# Designing an antibody Fv against a Pontibacter STAS/SEC14 domain-containing protein

Target: MSENAPDYIRIHVNREKHLMHSIWLRDVSSEQLRAGVLQFLQIIQQEDIWYWIVDARLLRSPSVTDQRWILKEVSPVLIASNLRKLARIGNSDVFTYMAYENIVEKTHEQFTVKTAFAQFTTYEAALNWINLID

Starting Fv, numbered sequentially along each chain: VH: DVKLVESGGGLVKLGGSLKLSCAASGFKFIYNYMSWVRQTPEKRLELVATISPAGSLKYHPDTMKGRFTISRDNAKNTLYLQMSSLKSEDTALYYCARLGVPSSGKSTYWGQGTTLTVSS VL: DVVMTQTPLSLPVSLGDPASISCRSSQSVLYNNVITILHWYLQKPGQSPKLLIYKVSDRLSGVPDKFSGSGSGTDFTLKISRVEAEDQGVYFCSQGNFMKSTFGGGTKLEIK

In silico complex, binder last:
Amino acid sequence: MSENAPDYIRIHVNREKHLMHSIWLRDVSSEQLRAGVLQFLQIIQQEDIWYWIVDARLLRSPSVTDQRWILKEVSPVLIASNLRKLARIGNSDVFTYMAYENIVEKTHEQFTVKTAFAQFTTYEAALNWINLID
Amino acid sequence: DVKLVESGGGLVKLGGSLKLSCAASGFKFIYNYMSWVRQTPEKRLELVATISPAGSLKYHPDTMKGRFTISRDNAKNTLYLQMSSLKSEDTALYYCARLGVPSSGKSTYWGQGTTLTVSS
Amino acid sequence: DVVMTQTPLSLPVSLGDPASISCRSSQSVLYNNVITILHWYLQKPGQSPKLLIYKVSDRLSGVPDKFSGSGSGTDFTLKISRVEAEDQGVYFCSQGNFMKSTFGGGTKLEIK
Repeated sequence: MSENAPDYIRIHVNREKHLMHSIWLRDVSSEQLRAGVLQFLQIIQQEDIWYWIVDARLLRSPSVTDQRWILKEVSPVLIASNLRKLARIGNSDVFTYMAYENIVEKTHEQFTVKTAFAQFTTYEAALNWINLID
Repeated sequence: DVKLVESGGGLVKLGGSLKLSCAASGFKFIYNYMSWVRQTPEKRLELVATISPAGSLKYHPDTMKGRFTISRDNAKNTLYLQMSSLKSEDTALYYCARLGVPSSGKSTYWGQGTTLTVSS
Repeated sequence: DVVMTQTPLSLPVSLGDPASISCRSSQSVLYNNVITILHWYLQKPGQSPKLLIYKVSDRLSGVPDKFSGSGSGTDFTLKISRVEAEDQGVYFCSQGNFMKSTFGGGTKLEIK
């Protein structure tokens, strides 16, 4: 499996709409989670991405260690980018939903955050939210 | 203006140790992945190490693993490279660098370099 | 690891002539079928490397349009339409993400 194209993620970019749609194709280890997220961040930083929809329906709830990693290492990169909206597509698991809401709350406490965040259960709902006029 | 200023290079004997420093200013150091890149006497460029913004992820090529350790002090905007068990092939000019190119099209950042010479 | 091979290693050129430098990667540098992170640098004598071209063909602000980059897959080219004395130095290609980068061996361009 090439490091350049892992088999556990898929990424689509619409450059005209400044939209990245990333998809987790299966549940993964913490090591794979971090490797995949780093690849998403590279694209966000190197392309002019304003809107990110991440399909995480096949991922399990993040461990406490993974939550801390996201807060510490991911948030600064997103804040420094052009990202305006981040939509997470998840399953109906309340614990996972609350874990990501808590990460967002802690991010707002520690950083000046410009990116809007919301969670959905379908791509269509996420895309509709992305397309709302501010 | 962006500045990256390396220091701490010098002449060291085989098997010795040395710590390099890089003072950063003019950009948001704490938001950036930072790297050390060396240039050999043959002018080849080699990545030596990379560190994530919070310092929780570090990369070293296999040839440097166990001998070199990258670190950072975000309160001081300073990047470090601790080197040990130095070999003759470690003789090089060592650059502090930010190698990422943001979507805004800003350049990569490089310092002037600090020279390490490993003598027998 | 991705190995970057540059040719030629030495490129003497007459003033005003075009120049072409090749960079070949040992495997595709197309990440996630989305982005090719292939950059070109110029290092002038006594200076650190300076970015000219990023993402294969995008010129950095302030870089003259006589520099153009092209290529795909594993084969990439930097062209200089009219070489001037200020273009002398060592040119490097590179590939990689935040964490890992590899560089070509360099091409020394000089006016003969």

All structures here, and all verdicts on binding, are computed rather than measured.

## Round 1: heavy-chain alanine 54 to proline; light-chain asparagine 97 to glutamine

Heavy-chain Ala54, in CDR-H2, rests against target Lys72 and Glu73, its backbone hydrogen-bonding to Glu73. Light-chain Asn97 grazes target Gln42.

Predicted affinity is higher, making this the baseline. Proline keeps the packing, and neighboring heavy-chain Pro53 meets target Pro76, although the loop loses backbone hydrogen bonds to Glu73. The longer glutamine settles against Gln42. A stiffer loop, better reach or both may help.

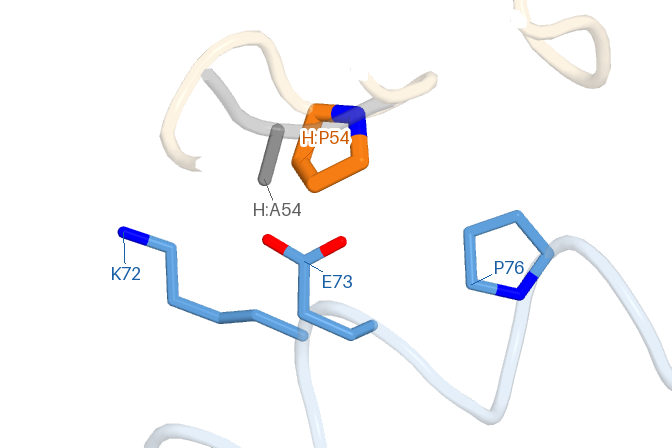
Heavy-chain alanine 54 to proline beside target Lys72, Glu73 and Pro76, with the old side chain gray, the new orange and the target blue. In every panel, a dashed line is a polar contact in that particular model; a bond that most other predictions lack is treated as absent in the text.

## Round 2: heavy-chain tyrosine 33 to phenylalanine; light-chain serine 28 to aspartate, isoleucine 37 to methionine, lysine 55 to leucine

Heavy-chain Tyr33 brushes target Leu38, Gln45, Glu73 and Val77. Light-chain Ser28 hydrogen-bonds through its backbone to target Asn4, and light-chain Ile37 touches target Gln46. Light-chain Lys55 bonds to Gln46's backbone and forms a salt bridge with target Glu47.

The variant ranks far worse and cannot be placed reliably. Leucine cannot form that salt bridge, one possible cause.

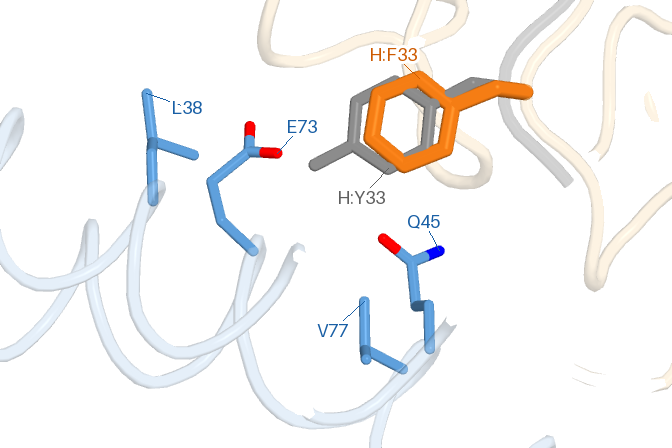
Heavy-chain tyrosine 33 to phenylalanine, overlaid on the baseline pose near target Leu38, Gln45, Glu73 and Val77.

## Round 3: heavy-chain tyrosine 31 to lysine, tyrosine 33 to arginine

In CDR-H1, Tyr31 lies against target Pro76 and Ile79, while Tyr33 makes only its glancing contacts.

Predicted binding is much weaker, with no dependable model of the complex. Flexible, charged side chains probably suit this largely nonpolar patch less well than aromatic rings.

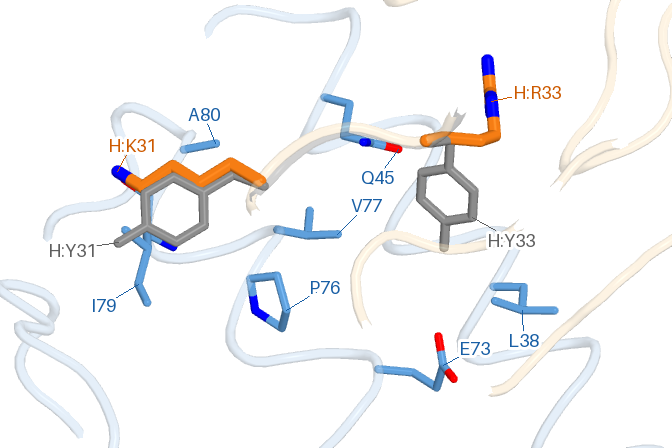
Heavy-chain tyrosine 31 to lysine and tyrosine 33 to arginine, overlaid on the baseline pose near target Pro76, Val77 and Ile79.

## Round 4: heavy-chain glycine 100 to isoleucine, proline 102 to arginine; light-chain tyrosine 31 to phenylalanine, valine 34 to isoleucine

In CDR-H3, Gly100 has no lasting contact and Pro102 skims target Gln45. In CDR-L1, Tyr31 touches target Asn4, while Val34 meets target Ile11, Val13 and Ile43 and bonds through its backbone to Arg15.

This combination ranks better and becomes the baseline. Heavy-chain Ile100 covers target Gln45 and Gln46, and heavy-chain Arg102 packs and hydrogen-bonds with Gln45. Light-chain Phe31 lies against target Gln39, Gln42 and Ile43, while light-chain Ile34 keeps valine's partners except Ile43. Added packing along the target helix plausibly outweighs CDR-L1's lost bonds to Asn4, though the credit cannot be divided.

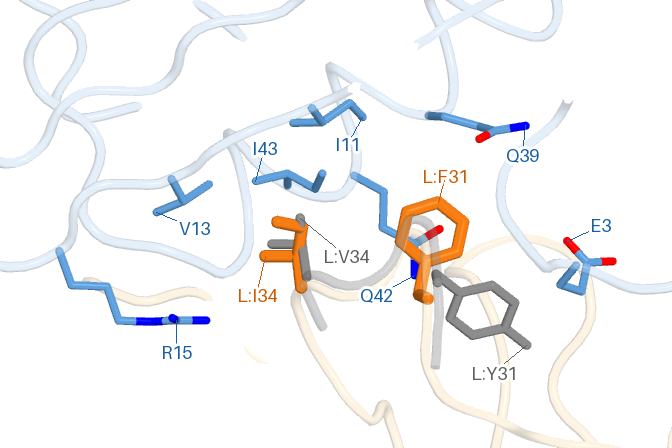
Light-chain valine 34 to isoleucine and tyrosine 31 to phenylalanine, with target Ile11, Val13, Gln39, Gln42 and Ile43.

## Round 5: heavy-chain tyrosine 33 to serine, arginine 102 to glutamate

Both old residues press against target Gln45, and the arginine also hydrogen-bonds to it.

Predicted affinity is far lower. Serine loses touch with the target, and glutamate scarcely reaches Gln45. Uncovering that glutamine likely hurts, as might negative charge near target Glu47 and Asp48.

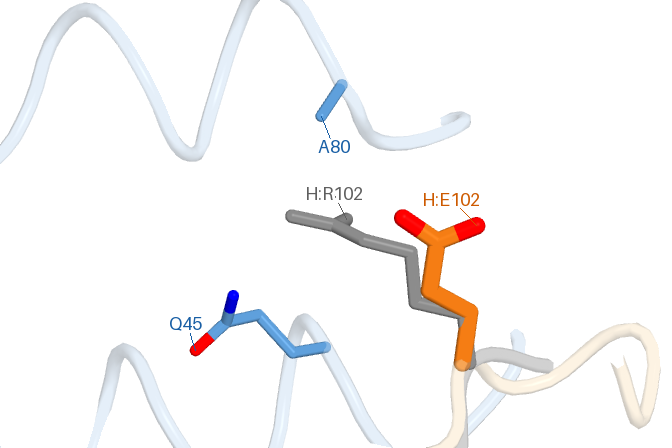
Heavy-chain arginine 102 to glutamate, with target Gln45 and Ala80.

## Round 6: heavy-chain isoleucine 30 to leucine, serine 52 to arginine, proline 54 to threonine; light-chain leucine 30 to methionine

Heavy-chain Ser52 hydrogen-bonds to target Glu73, and heavy-chain Pro54 sits against Lys72 and Glu73. Heavy-chain Ile30 grazes target Pro76, as light-chain Leu30 does target Asn4.

The design ranks much worse, and its placement is uncertain. Arginine could pair with glutamate in principle, but may be too bulky where serine fits.

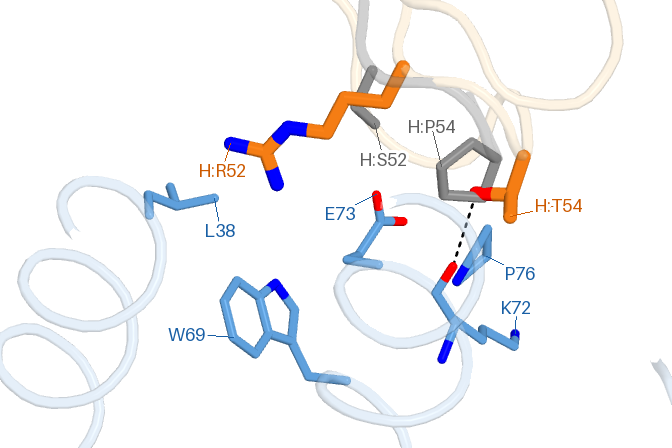
Heavy-chain proline 54 to threonine and serine 52 to arginine, with target Trp69, Lys72 and Glu73.

## Round 7: heavy-chain leucine 57 to valine, serine 104 to threonine

Heavy-chain Leu57 contacts target Leu38 and Glu73, while heavy-chain Ser104 has no steady partner.

Predicted binding is stronger, and both replacements enter the baseline. Valine keeps leucine's contacts and adds target Trp69. Threonine hydrogen-bonds to the backbone of target Ala80 and leans on Ser81. Either compact, branched side chain may improve the fit.

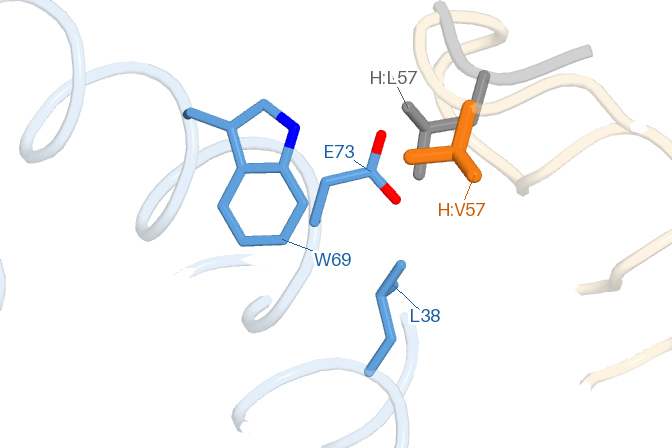
Heavy-chain leucine 57 to valine, with target Leu38, Trp69 and Glu73.

## Round 8: heavy-chain tyrosine 31 to lysine; light-chain phenylalanine 98 to arginine

Heavy-chain Tyr31 covers target Pro76, Ile79 and Ala80. Light-chain Phe98, in CDR-L3, touches target Asn4 and Gln39, its backbone bonding to Gln42.

Predicted affinity is much lower, and no trustworthy arrangement emerges. As in round 3, exchanging rings for positive charges probably sacrifices packing.

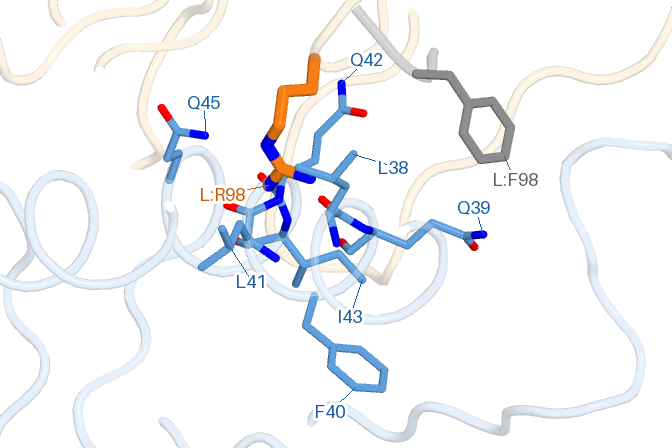
Light-chain phenylalanine 98 to arginine, overlaid on the baseline pose near target Gln39, Leu41 and Gln42.

## Round 9: light-chain phenylalanine 31 to valine, lysine 55 to glycine

The phenylalanine spans target Gln39, Gln42 and Ile43. The lysine engages target Glu47 and the Gln46 backbone.

The pair ranks worse. Valine only brushes target Asn4 and Gln42, and glycine makes no lasting contact. Lost packing, the missing salt bridge or both could be responsible.

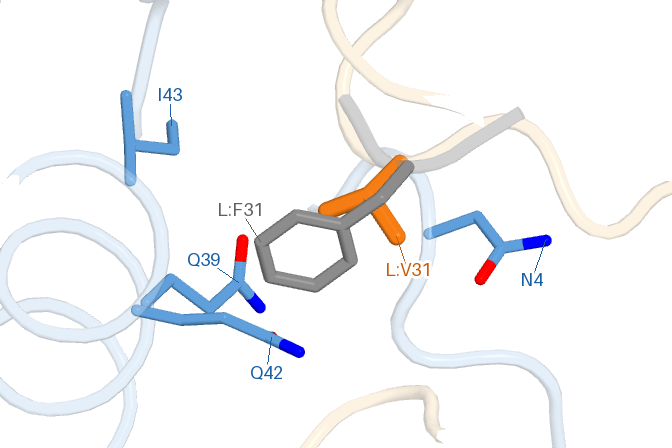
Light-chain phenylalanine 31 to valine, with target Asn4, Gln39, Gln42 and Ile43.

## Round 10: heavy-chain valine 57 to leucine, isoleucine 100 to glycine; light-chain isoleucine 34 to phenylalanine, glutamine 97 to asparagine

Heavy-chain Val57 meets target Leu38, Trp69 and Glu73, and heavy-chain Ile100 covers Gln45 and Gln46. Light-chain Ile34 rests on target Ile11 and Val13, while light-chain Gln97 now only skims Asn4 and Gln42.

Predicted binding is far weaker. Leucine retains only Leu38, and glycine loses contact. Phenylalanine trades Ile11 for Ile43, and asparagine lies against Gln42. Reduced heavy-chain packing is a plausible cause.

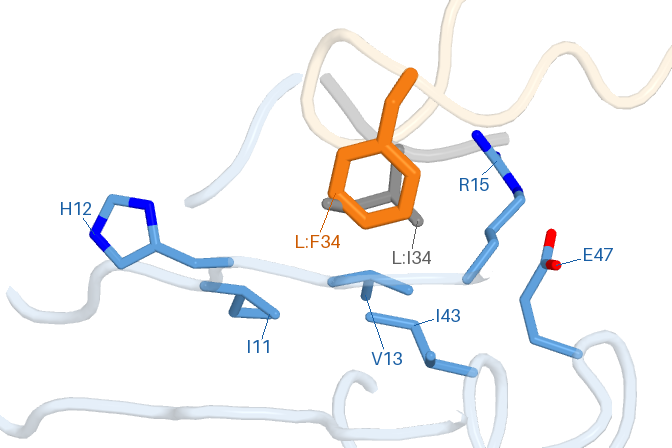
Light-chain isoleucine 34 to phenylalanine, with target Ile11, Val13, Arg15 and Ile43.

## Round 11: heavy-chain valine 57 to leucine; light-chain phenylalanine 98 to serine

The valine again starts against target Leu38, Trp69 and Glu73, and the phenylalanine against target Asn4 and Gln39.

This variant ranks far below the baseline. Leucine misses Trp69, and serine merely grazes target Gln42. Leucine was present when rounds 1 and 4 brought gains, so losing the ring may matter more.

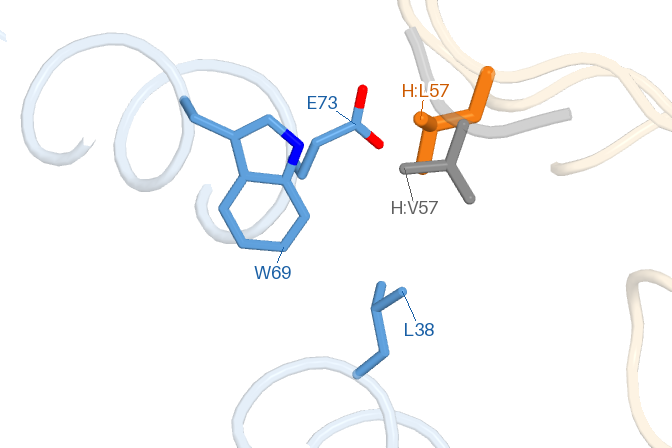
Heavy-chain valine 57 to leucine, with target Leu38, Trp69 and Glu73.

## Round 12: heavy-chain proline 54 to aspartate, valine 101 to threonine

Heavy-chain Pro54 abuts target Lys72 and Glu73, while heavy-chain Val101 lightly touches Gln45 and Gln46.

Predicted affinity is far lower, leaving the binding geometry unresolved. Aspartate may repel Glu73 despite the neighboring lysine. Considering alanine and threonine too, this position may prefer small nonpolar residues.

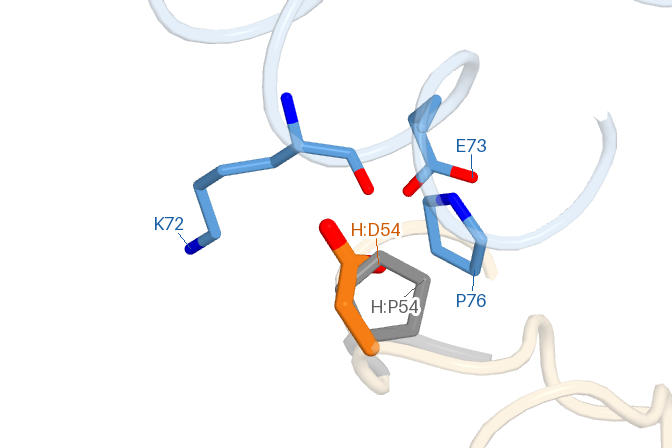
Heavy-chain proline 54 to aspartate, overlaid on the baseline pose near target Lys72, Glu73 and Pro76.

## Round 13: heavy-chain tyrosine 31 to aspartate, arginine 102 to serine; light-chain phenylalanine 31 to serine, asparagine 32 to valine

Heavy-chain Tyr31 covers target Pro76, Ile79 and Ala80, and heavy-chain Arg102 bonds to Gln45 and the Ala80 backbone. Light-chain Phe31 spans target Gln39, Gln42 and Ile43, while light-chain Asn32 touches Ile11 and bonds to Gln39.

Predicted binding is much weaker, with no reliable placement. Removing rings and hydrogen-bonding groups together likely strips away too much of the interface.

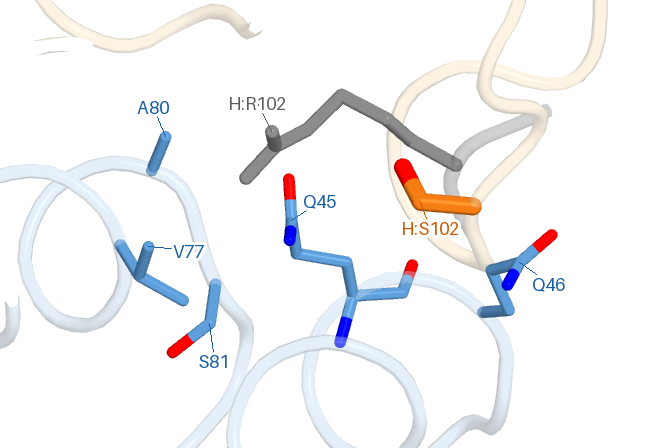
Heavy-chain arginine 102 to serine, overlaid on the baseline pose near target Gln45, Ala80 and Ser81.

## Round 14: light-chain valine 29 to leucine, glutamine 97 to threonine

The valine has no steady contact, and the glutamine skims target Asn4 and Gln42.

The result ranks worse. Leucine also stays clear of the target, threonine brushes target Glu3 and Gln42, and light-chain Phe98 shifts from target Gln39 to Gln42. These small shifts do not clearly explain the decline.

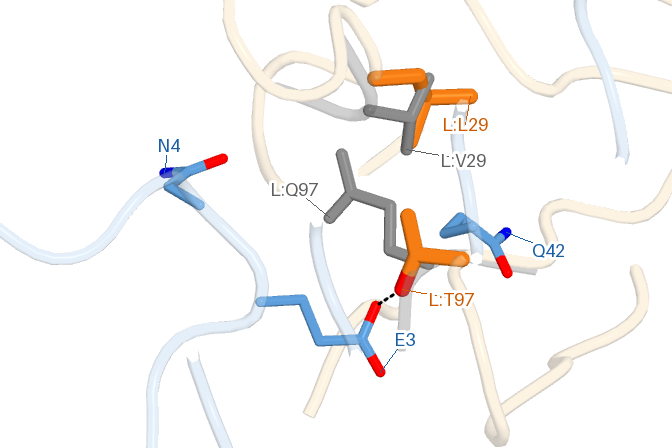
Light-chain glutamine 97 to threonine and valine 29 to leucine, with target Glu3, Asn4 and Gln42.

## The resulting design and what the target wants

The best design carries the replacements from rounds 1, 4 and 7. It ranks far better than the start, and its interface is confidently modelled.

Final Fv: VH: DVKLVESGGGLVKLGGSLKLSCAASGFKFIYNYMSWVRQTPEKRLELVATISPPGSVKYHPDTMKGRFTISRDNAKNTLYLQMSSLKSEDTALYYCARLIVRSTGKSTYWGQGTTLTVSS VL: DVVMTQTPLSLPVSLGDPASISCRSSQSVLFNNIITILHWYLQKPGQSPKLLIYKVSDRLSGVPDKFSGSGSGTDFTLKISRVEAEDQGVYFCSQGQFMKSTFGGGTKLEIK

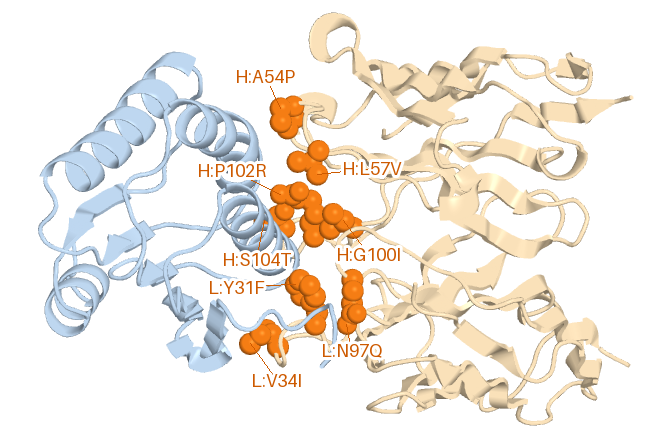
The final complex, with the target pale blue, the binder pale orange and side chains that differ from the start as orange spheres.

Because replacements always came in groups, preferences at single positions are inferences. The predictions favor covering the target helix from Gln39 to Gln46 with large side chains: aromatic light-chain Phe31 and Phe98 and heavy-chain Tyr33, alongside heavy-chain Ile100 and hydrogen-bonding Arg102. They also favor an aromatic ring at heavy-chain 31, over target Pro76, Ile79 and Ala80.

Around target Glu73, they favor compact heavy-chain residues: serines 52 and 56 for hydrogen bonds, Pro54 and Val57 for packing. Elsewhere, light-chain Ile34 suits nonpolar target Ile11 and Val13, light-chain Lys55 complements target Glu47, and heavy-chain Thr104 reaches the target Ala80 backbone.

The predictions argue against trading the contacting rings for small or charged residues, crowding heavy-chain 52, placing acids at heavy-chain 54 or 102, and removing the salt bridge to target Glu47.